# Side-chain replacements in a nanobody directed at a YcxB-like protein

A tryptophan on a β-strand marked the site studied here, on a YcxB-like protein domain-containing protein from Streptomonospora. It shared the strands with phenylalanine, methionine and leucine, while several arginines added positive charge. The binder was a 119-residue nanobody, numbered sequentially like the target. All structures and outcomes were computed, and none was tested by experiment.

Target sequence: MAWSAQEDGRQYEDAYRLQEIVGRRWLVMWGPASRRFWGFHRGPVLMAPLAAPTAPQLRDAITEAERWLPPSPH

Starting nanobody: QVQLVESGGGLVQAGGSLRLSCAASGSISGDIMMGWYRQAPGKQRELVAAIFNDGNIIYADSVKGRFTISRDNAKNTVYLQMNSLKPGDTAVYYCNLMLLLRSGADDYWGQGTQVTVSS

The predicted pose of the binder on its target:
């Protein structure tokens, strides 16, 4: 293949590291076709996923989104 | 452009099992998430389970260990095996397909199928 998940190793590593930072309220993934990092909120409230071209930009978007979310009960 | 057809809902006793299916048709390519959401009366729609084209899977904490999502990529069909059902699982279950695009997610929804778990 001209491209593969193995060729995106850095992006998958960045997603894994960001996943550790944001905790269990979010699922962080790399989208190899869209070339975007994606954040899916796992809480009970339905919301659109967040996307950004870099992990730091997705981190910033998650931080902003959490300002609008109800606090975790515990 | 994308159509979703759901099946498999119904009435079941607590502790029982159901299997939901959702077939997608239309223009489908790229980064794709398919999955299931549910909505009980008076509550917000919530994620149950989702599967990506690359095999990544997510589950809501409330169903982890009891529900299994799977996908037949050749048929663009996703399945939800629901075991050890509880009355709290009672809801309308909606199939969802998201096209994960550079510009954002583009959502498609099924009509919903009722799952009722009696005690």
């Amino acid at each position: 293949m001209a491209w593969s998940a193995q060729e995106d190793g850095r992006q998958y590593e960045d997603a894994y590291r960001l996943q550790e930072i944001v905790g269990r309220r979010w699922l962080v993934m790399w989208g190899p076709a869209s070339r975007r990092f994606w954040g899916f909120h796992r809480g009970p409230v339905l919301m659109a996923p967040l996307a950004a071209p870099t992990a730091p930009q997705l981190r910033d978007a998650i931080t902003e989104a959490e300002r609008w979310l109800p606090p975790s009960p515990h | 452009q994308v159509q979703l057809v759901e099946s498999g809902g119904g009435l079941v006793q607590a502790g029982g099992s159901l299997r939901l299916s959702c077939a997608a048709s239309g223009s489908i390519s790229g980064d794709i998430m398919m999955g299931w959401y549910r909505q009980a009366p008076g509550k917000q729609r919530e994620l149950v389970a989702a599967i990506f084209n690359d095999g990544n899977i997510i589950y809501a904490d409330s169903v982890k260990g009891r529900f299994t999502i799977s996908r037949d990529n050749a048929k663009n069909t996703v399945y939800l095996q629901m075991n050890s059902l509880k009355p709290g699982d009672t809801a309308v279950y909606y199939c969802n397909l998201m096209l994960l695009l550079r510009s954002g997610a583009d959502d498609y929804w099924g009509q919903g199928t009722q799952v009722t778990v009696s005690s």

In the starting model, the binder's Asp31 in CDR1 hydrogen-bonded to the target's Ala33–Ser34 loop. Phe52 in CDR2 lay against the target's Met29 and Phe40, and Leu100 in CDR3 against its Trp38 and Phe40. In each trial, a script made replacements in the best design so far, the incumbent, and the variant was compared with it.

## 1. N56D, L101I and R102Y

Together, N56D, L101I and R102Y were predicted to weaken binding. The binder's Asn56 had grazed the target's Met29, Leu101 had grazed Ser34 and Trp38, and Arg102 had rested against Arg36 despite their like charges. The variant could not be placed reliably, so its contacts offered no explanation.

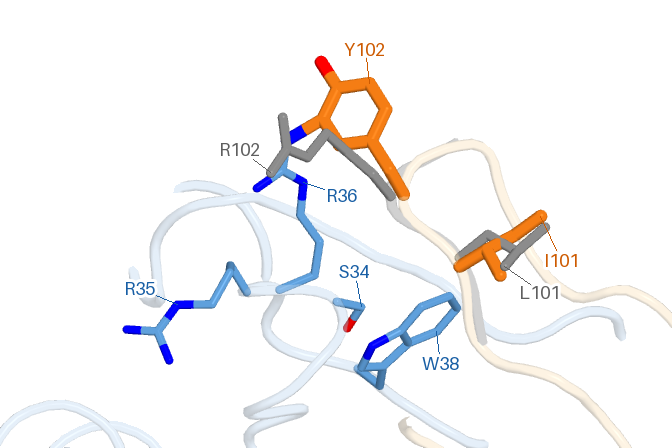
R102Y and L101I near Ser34, Arg36 and Trp38, with old side chains in gray, new ones in orange and target residues in blue. Dashes in these pictures mark polar contacts in a single prediction; the text counts only contacts that most of the models share.

## 2. N56V and R102D

The calculation disfavored N56V with R102D. In CDR2, Val56 made a hydrophobic contact with the target's Leu27. An aspartate at 102 might have been expected to suit the target's Arg36, but the short side chain only brushed it and Ser34, forming no salt bridge. The lost packing may have outweighed any relief from repulsion.

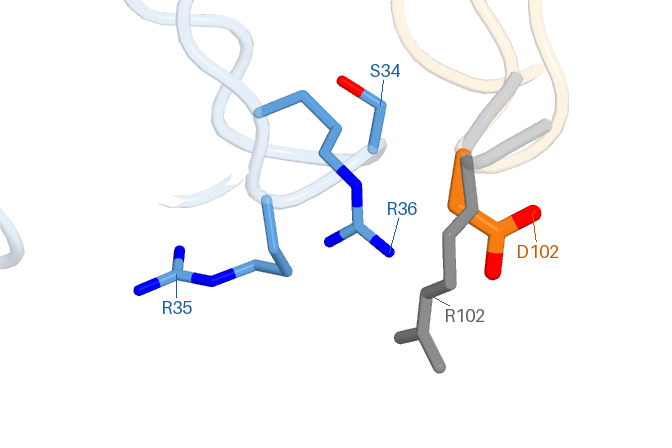
R102D beside the target's Ser34, Arg35 and Arg36.

## 3. G30S and R102Y

G30S and R102Y were predicted to impair binding. Ser30 in CDR1 skimmed the target's Ala33 as glycine had, and Tyr102 kept the contact with Arg36 without the like charge. These contacts did not explain the decline, and the starting design remained the incumbent.

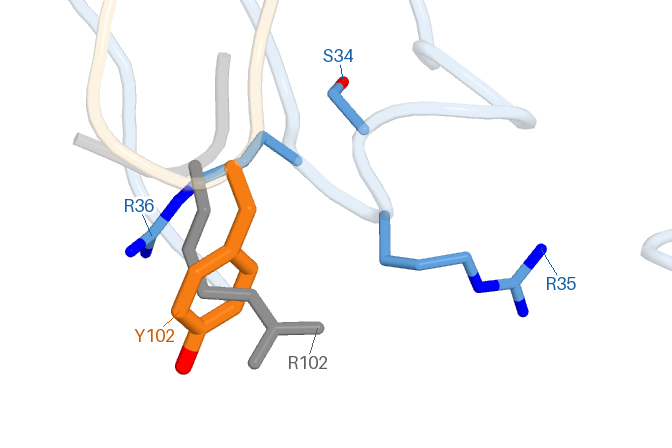
R102Y with the target's Ser34, Arg35 and Arg36.

## 4. N56A and L100I

A large loss of binding was predicted for N56A with L100I, and no dependable pose emerged. The binder's Asn56 had been peripheral, whereas Leu100 had lain against the target's Trp38 and Phe40. Isoleucine branches closer to the backbone and may have fitted those rings poorly, although its effect was not isolated.

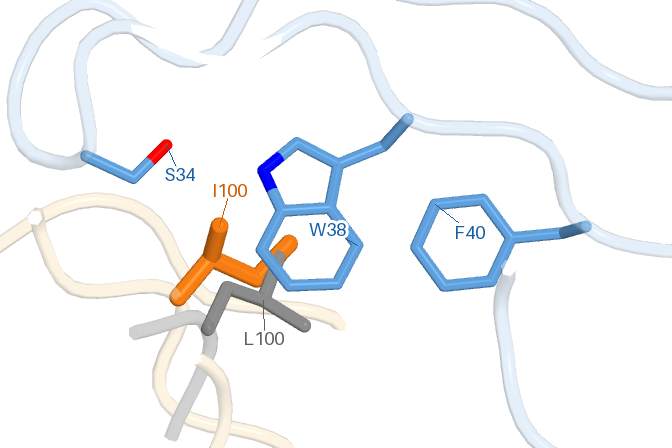
L100I near the target's Ser34, Trp38 and Phe40.

## 5. N53S, D54N and L101Y

N53S, D54N and L101Y were predicted to strengthen binding, and all were carried forward. In CDR2, Ser53 came within reach of the target's Met29, and Asn54 settled against that methionine, which aspartate had only grazed. A neutral amide plausibly suited the nonpolar neighbor better. Tyr101, like leucine, touched Ser34 and Trp38 lightly. Elsewhere, the binder's Trp109 gained contact with Leu46, while its Ala105 lost Pro49.

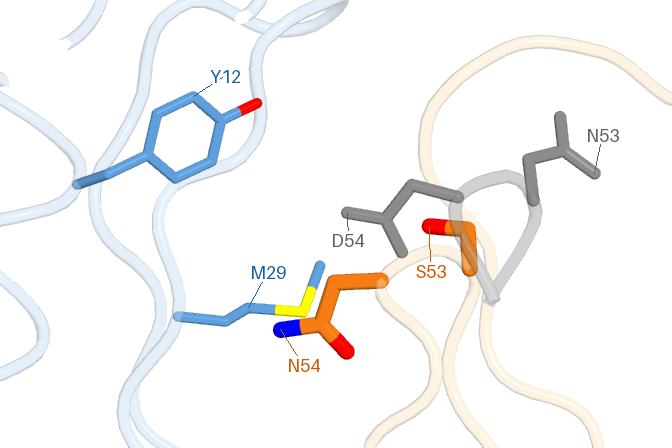
D54N and N53S beside the target's Tyr12 and Met29.

## 6. F52Y and I58L

Weaker binding was predicted for F52Y with I58L. In the incumbent, Phe52 spanned the target's Leu27, Met29 and Phe40, but Tyr52 retained only Met29. Leu58 kept isoleucine's contacts with Leu27 and Arg42. The reduced hydrophobic coverage was a possible cause, though it could not be assigned to either replacement alone.

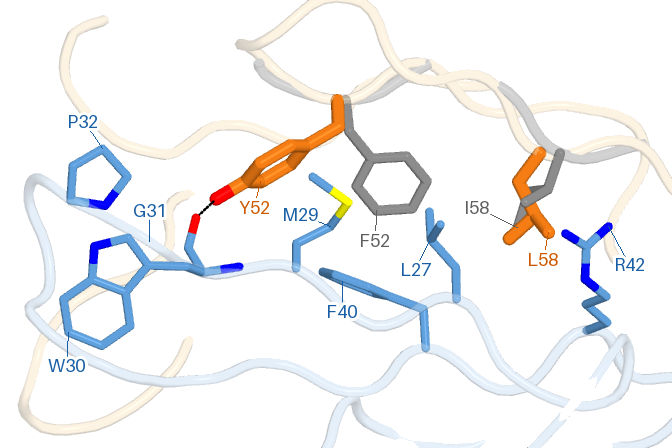
F52Y and I58L with the target's Leu27, Met29, Phe40 and Arg42.

## 7. I58F, L100M and Y101W

The combination of I58F, L100M and Y101W was strongly disfavored by the calculation. Phe58 and Trp101 kept their predecessors' contacts, and Met100 reached the target's Met29 as well as Trp38 and Phe40. The binder's Asn56 lost contact with Leu27. So small a change in contacts did not account for so large a decline.

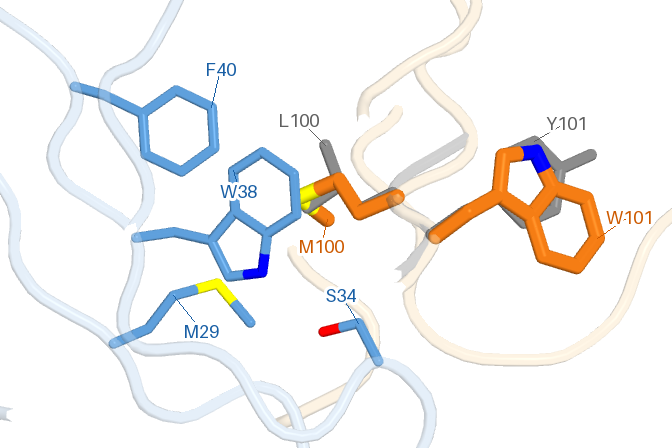
L100M and Y101W near the target's Met29, Ser34, Trp38 and Phe40.

## 8. I32Y and D107S

The calculation favored I32Y with D107S, and this variant became the incumbent. Neither position 32 in CDR1 nor position 107 in CDR3 touched the target consistently, before or after. Any benefit was presumably indirect, perhaps through the shape of the binder's loops.

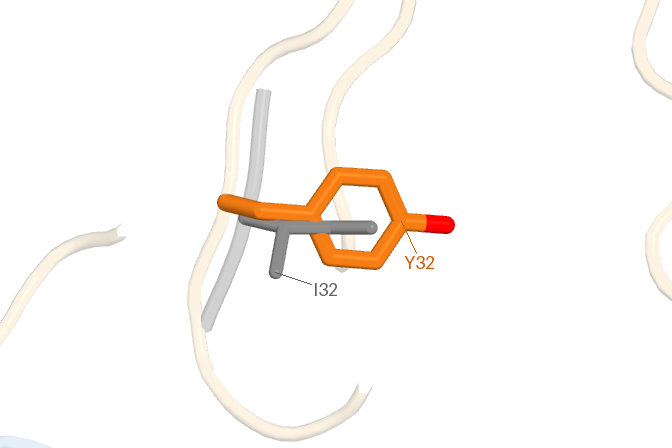
I32Y, with no target residue close enough to be drawn.

## 9. D31L and M33Y

D31L and M33Y were predicted to weaken binding severely, leaving the complex without a reliable pose. The binder's Asp31 had accepted hydrogen bonds from the backbone of the target's Ala33 and Ser34 and from the Ser34 side chain. Leucine had no means of replacing them. Met33 had only brushed Phe40, making the loss of aspartate the likelier cause.

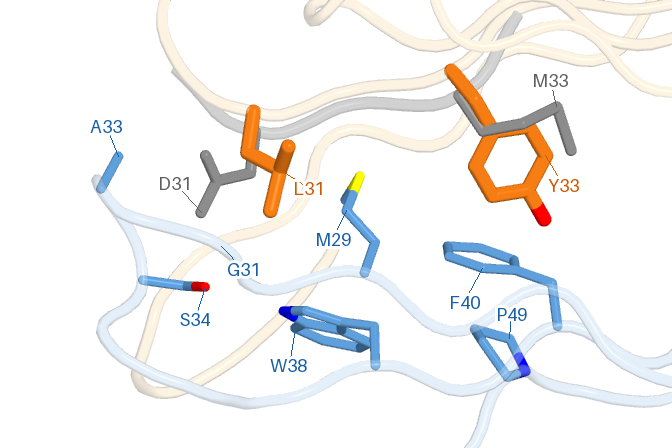
D31L and M33Y, laid onto the earlier design's pose, near the target's Ala33, Ser34 and Phe40.

## 10. D31Y and F52L

Predicted binding also fell steeply with D31Y and F52L, and the binder's position was uncertain. Tyrosine's distant hydroxyl was unlikely to stand in for a compact carboxylate at the target's Ala33–Ser34 loop. Leucine at 52 offered less surface than phenylalanine to Leu27, Met29 and Phe40. Either replacement could have been responsible.

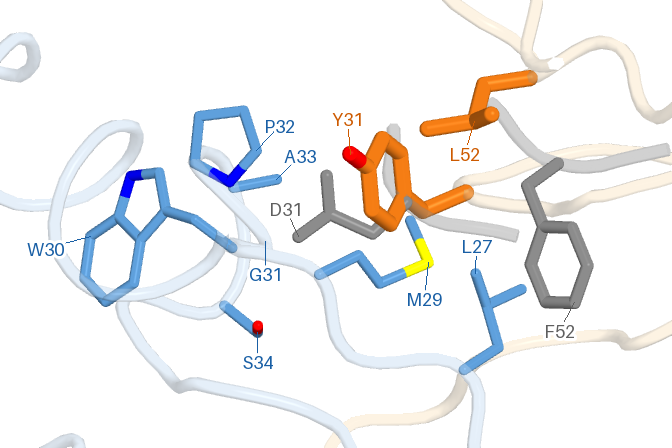
D31Y and F52L with the target's Leu27, Met29, Ala33 and Ser34.

## 11. M98W and D106Y

The CDR3 replacements M98W and D106Y were predicted to improve binding and were both retained. Met98 had contacted the target's Pro49, and Trp98 extended this to Ala48. A broad aromatic ring suits the flat, nonpolar face of proline, which may explain the gain, although Tyr106 could have helped indirectly despite making no steady contact. The binder's Ala105 regained Pro49, while Arg102 lost contact with Arg35.

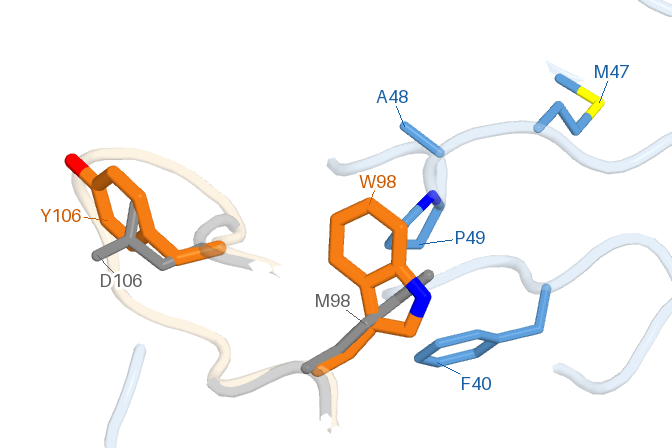
M98W and D106Y with the target's Phe40, Met47, Ala48 and Pro49.

## 12. F52M and G104W

F52M with G104W was predicted to impair binding greatly. The flexible Met52 held the target's Met29 but gave up Leu27 and Phe40, while Trp104 merely skimmed Trp38, as glycine had. The binder's Trp98 gained Phe40, and Arg102 left Arg36. Losing the ring that spanned the hydrophobic patch probably contributed.

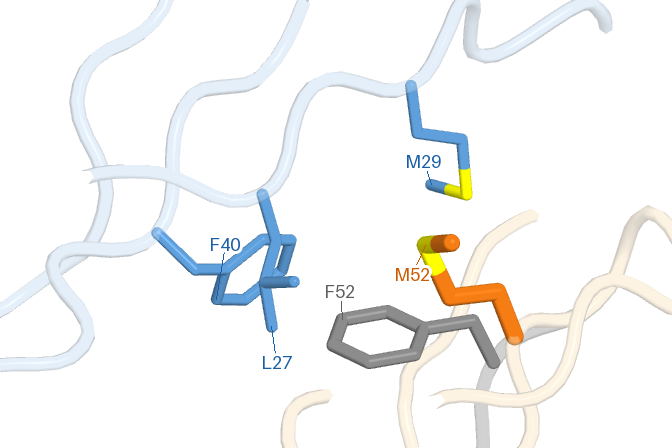
F52M beside the target's Leu27, Met29 and Phe40.

## 13. D31G and R102L

The calculation weighed heavily against D31G with R102L and found no trustworthy pose. Glycine removed the side chain that had hydrogen-bonded to the target's Ala33 and Ser34, and leucine replaced the arginine lying against Arg36. Large, aliphatic and now absent side chains at 31 had all accompanied this result, suggesting that the carboxylate mattered.

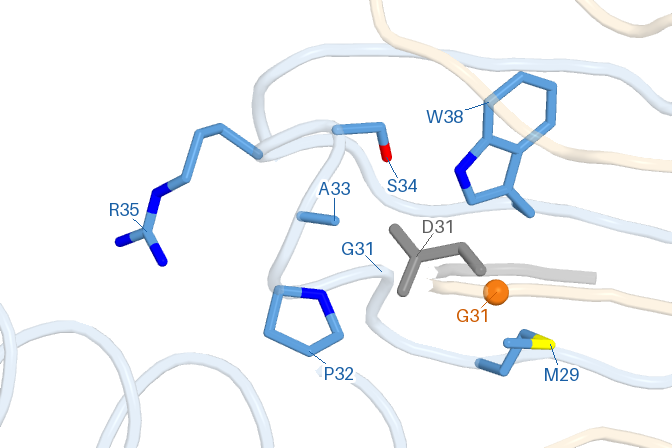
D31G near the target's Gly31, Ala33 and Ser34.

## 14. F52L and L100K

Much weaker binding was predicted for F52L with L100K, again without a settled pose. Both original side chains had contacted the target's Phe40. Leucine shrank the hydrophobic surface at 52, and lysine introduced a charge where Leu100 had met Trp38 and Phe40, probably an unfavorable place to bury one.

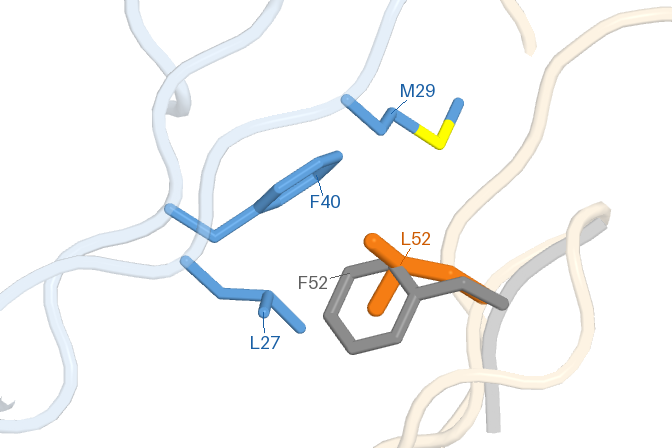
F52L with the target's Leu27, Met29 and Phe40.

## 15. Y32F and L100I

Y32F and L100I were strongly disfavored by the calculation. Position 32 exchanged a faint contact with the target's Met29 for one with Trp38. Ile100 kept Trp38 but traded Phe40 for Pro49, while the binder's Ala105 lost Trp38 and Arg102 gained Arg35. With the earlier results for isoleucine, methionine and lysine, this suggested that position 100 depended on leucine's shape as well as its hydrophobicity.

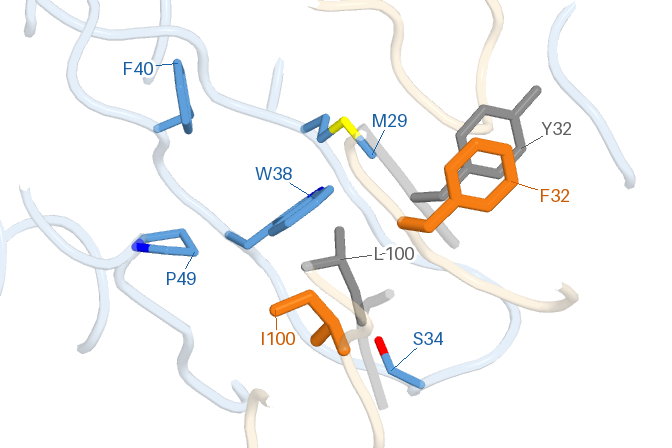
L100I and Y32F near the target's Met29, Trp38, Phe40 and Pro49.

## 16. F52R, N56K and Y59R

The CDR2 replacements F52R, N56K and Y59R were predicted to weaken binding sharply, and the variant could not be positioned with confidence. Phe52 and Asn56 had both contacted the target's Leu27, and Tyr59 had grazed Arg42. Positive charges probably suited neither the hydrophobic patch nor the neighboring arginine.

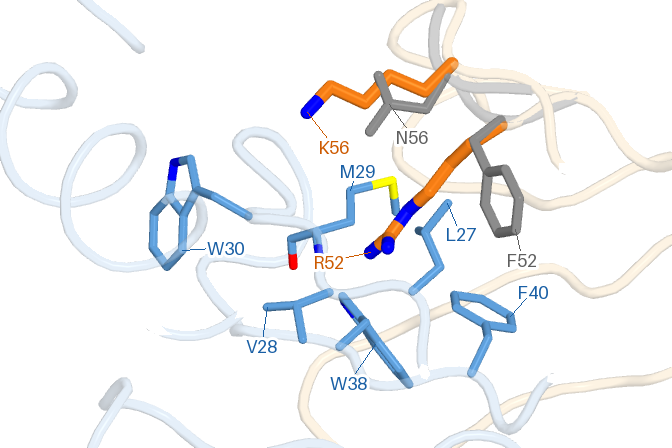
F52R and N56K, laid onto the earlier design's pose, near the target's Leu27, Met29 and Phe40.

## 17. Y59F and Y101F

Y59F and Y101F left predicted binding essentially unchanged, and the incumbent stayed. Phe59 made a backbone hydrogen bond to the target's Arg42, Phe101 kept the light contacts with Ser34 and Trp38, and the binder's Trp98 gained Phe40. Neither tyrosine hydroxyl appeared essential.

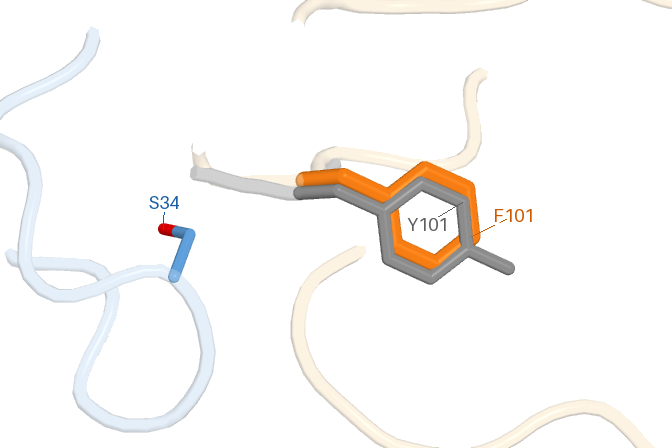
Y101F beside the target's Ser34.

## 18. F52Y and I58E

The calculation was indifferent to F52Y with I58E, so neither was kept. This time Tyr52 preserved the contacts with the target's Leu27, Met29 and Phe40, showing that tyrosine could fit. Glu58 added a salt bridge to its contact with Arg42 and also reached Leu27. Complementary charge brought no net gain, perhaps because it offset a cost at 52.

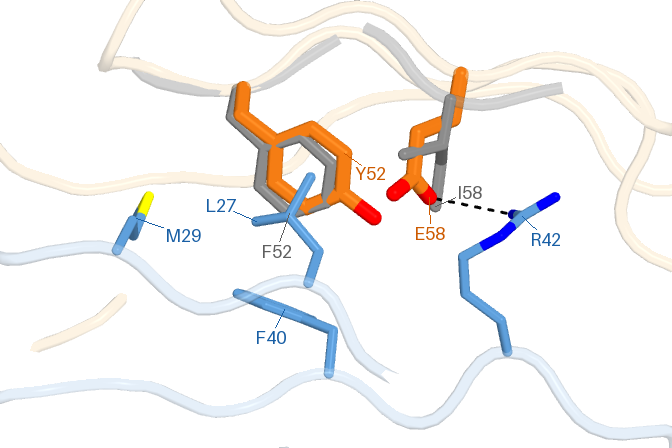
F52Y and I58E with the target's Leu27, Met29, Phe40 and Arg42.

## 19. G104R and A105S

G104R with A105S was predicted to impair binding. In CDR3, Arg104 only brushed the target's Trp38, and Ser105 kept alanine's contacts with Trp38 and Pro49, while the binder's Arg102 left Arg36. A hydroxyl against those nonpolar rings, or the loss of glycine's flexibility, may have been unfavorable.

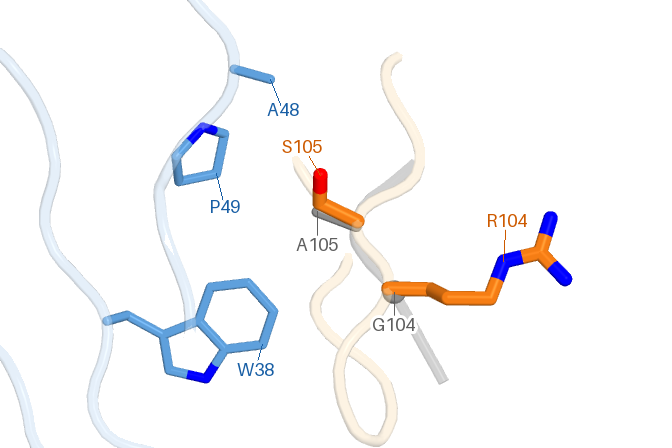
A105S and G104R near the target's Trp38, Ala48 and Pro49.

## The final design and the target's preferences

The best design came from trial 11 and carried I32Y, N53S, D54N, M98W, L101Y, D106Y and D107S. It was predicted to bind far more strongly than the starting nanobody, with a confidently modelled interface.

Final sequence: QVQLVESGGGLVQAGGSLRLSCAASGSISGDYMMGWYRQAPGKQRELVAAIFSNGNIIYADSVKGRFTISRDNAKNTVYLQMNSLKPGDTAVYYCNLWLLYRSGAYSYWGQGTQVTVSS

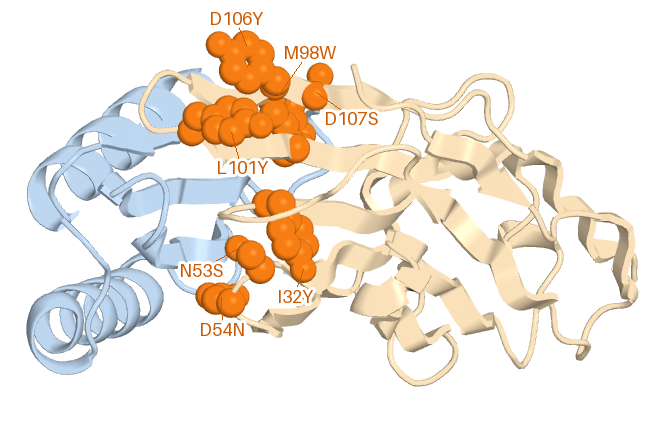
The final complex, with the target in pale blue, the binder in pale orange and side chains differing from the start as orange spheres.

The predictions favored a binder with aspartate at 31 to hydrogen-bond to the target's Ala33–Ser34 loop, an aromatic ring at 52 across Leu27, Met29 and Phe40, and leucine at 100 against Trp38 and Phe40. Around this core, the favored design placed tryptophan at 98 against the target's Ala48 and Pro49, neutral asparagine at 54 against Met29, and alanine at 105 against Trp38 and Pro49. From the framework, Tyr37 and Trp109 met the target's Leu46, and Asp61 formed a salt bridge with Arg24.

Because replacements were always made in combination, these preferences remained inferences. The predictions argued against removing the carboxylate at 31, losing the ring at 52, reshaping position 100, enlarging Gly104 or putting positive charge on the hydrophobic patch. They also gave no support to replacing the binder's Arg102 merely because it lay beside the target's Arg36, since every variant that did so was disfavored.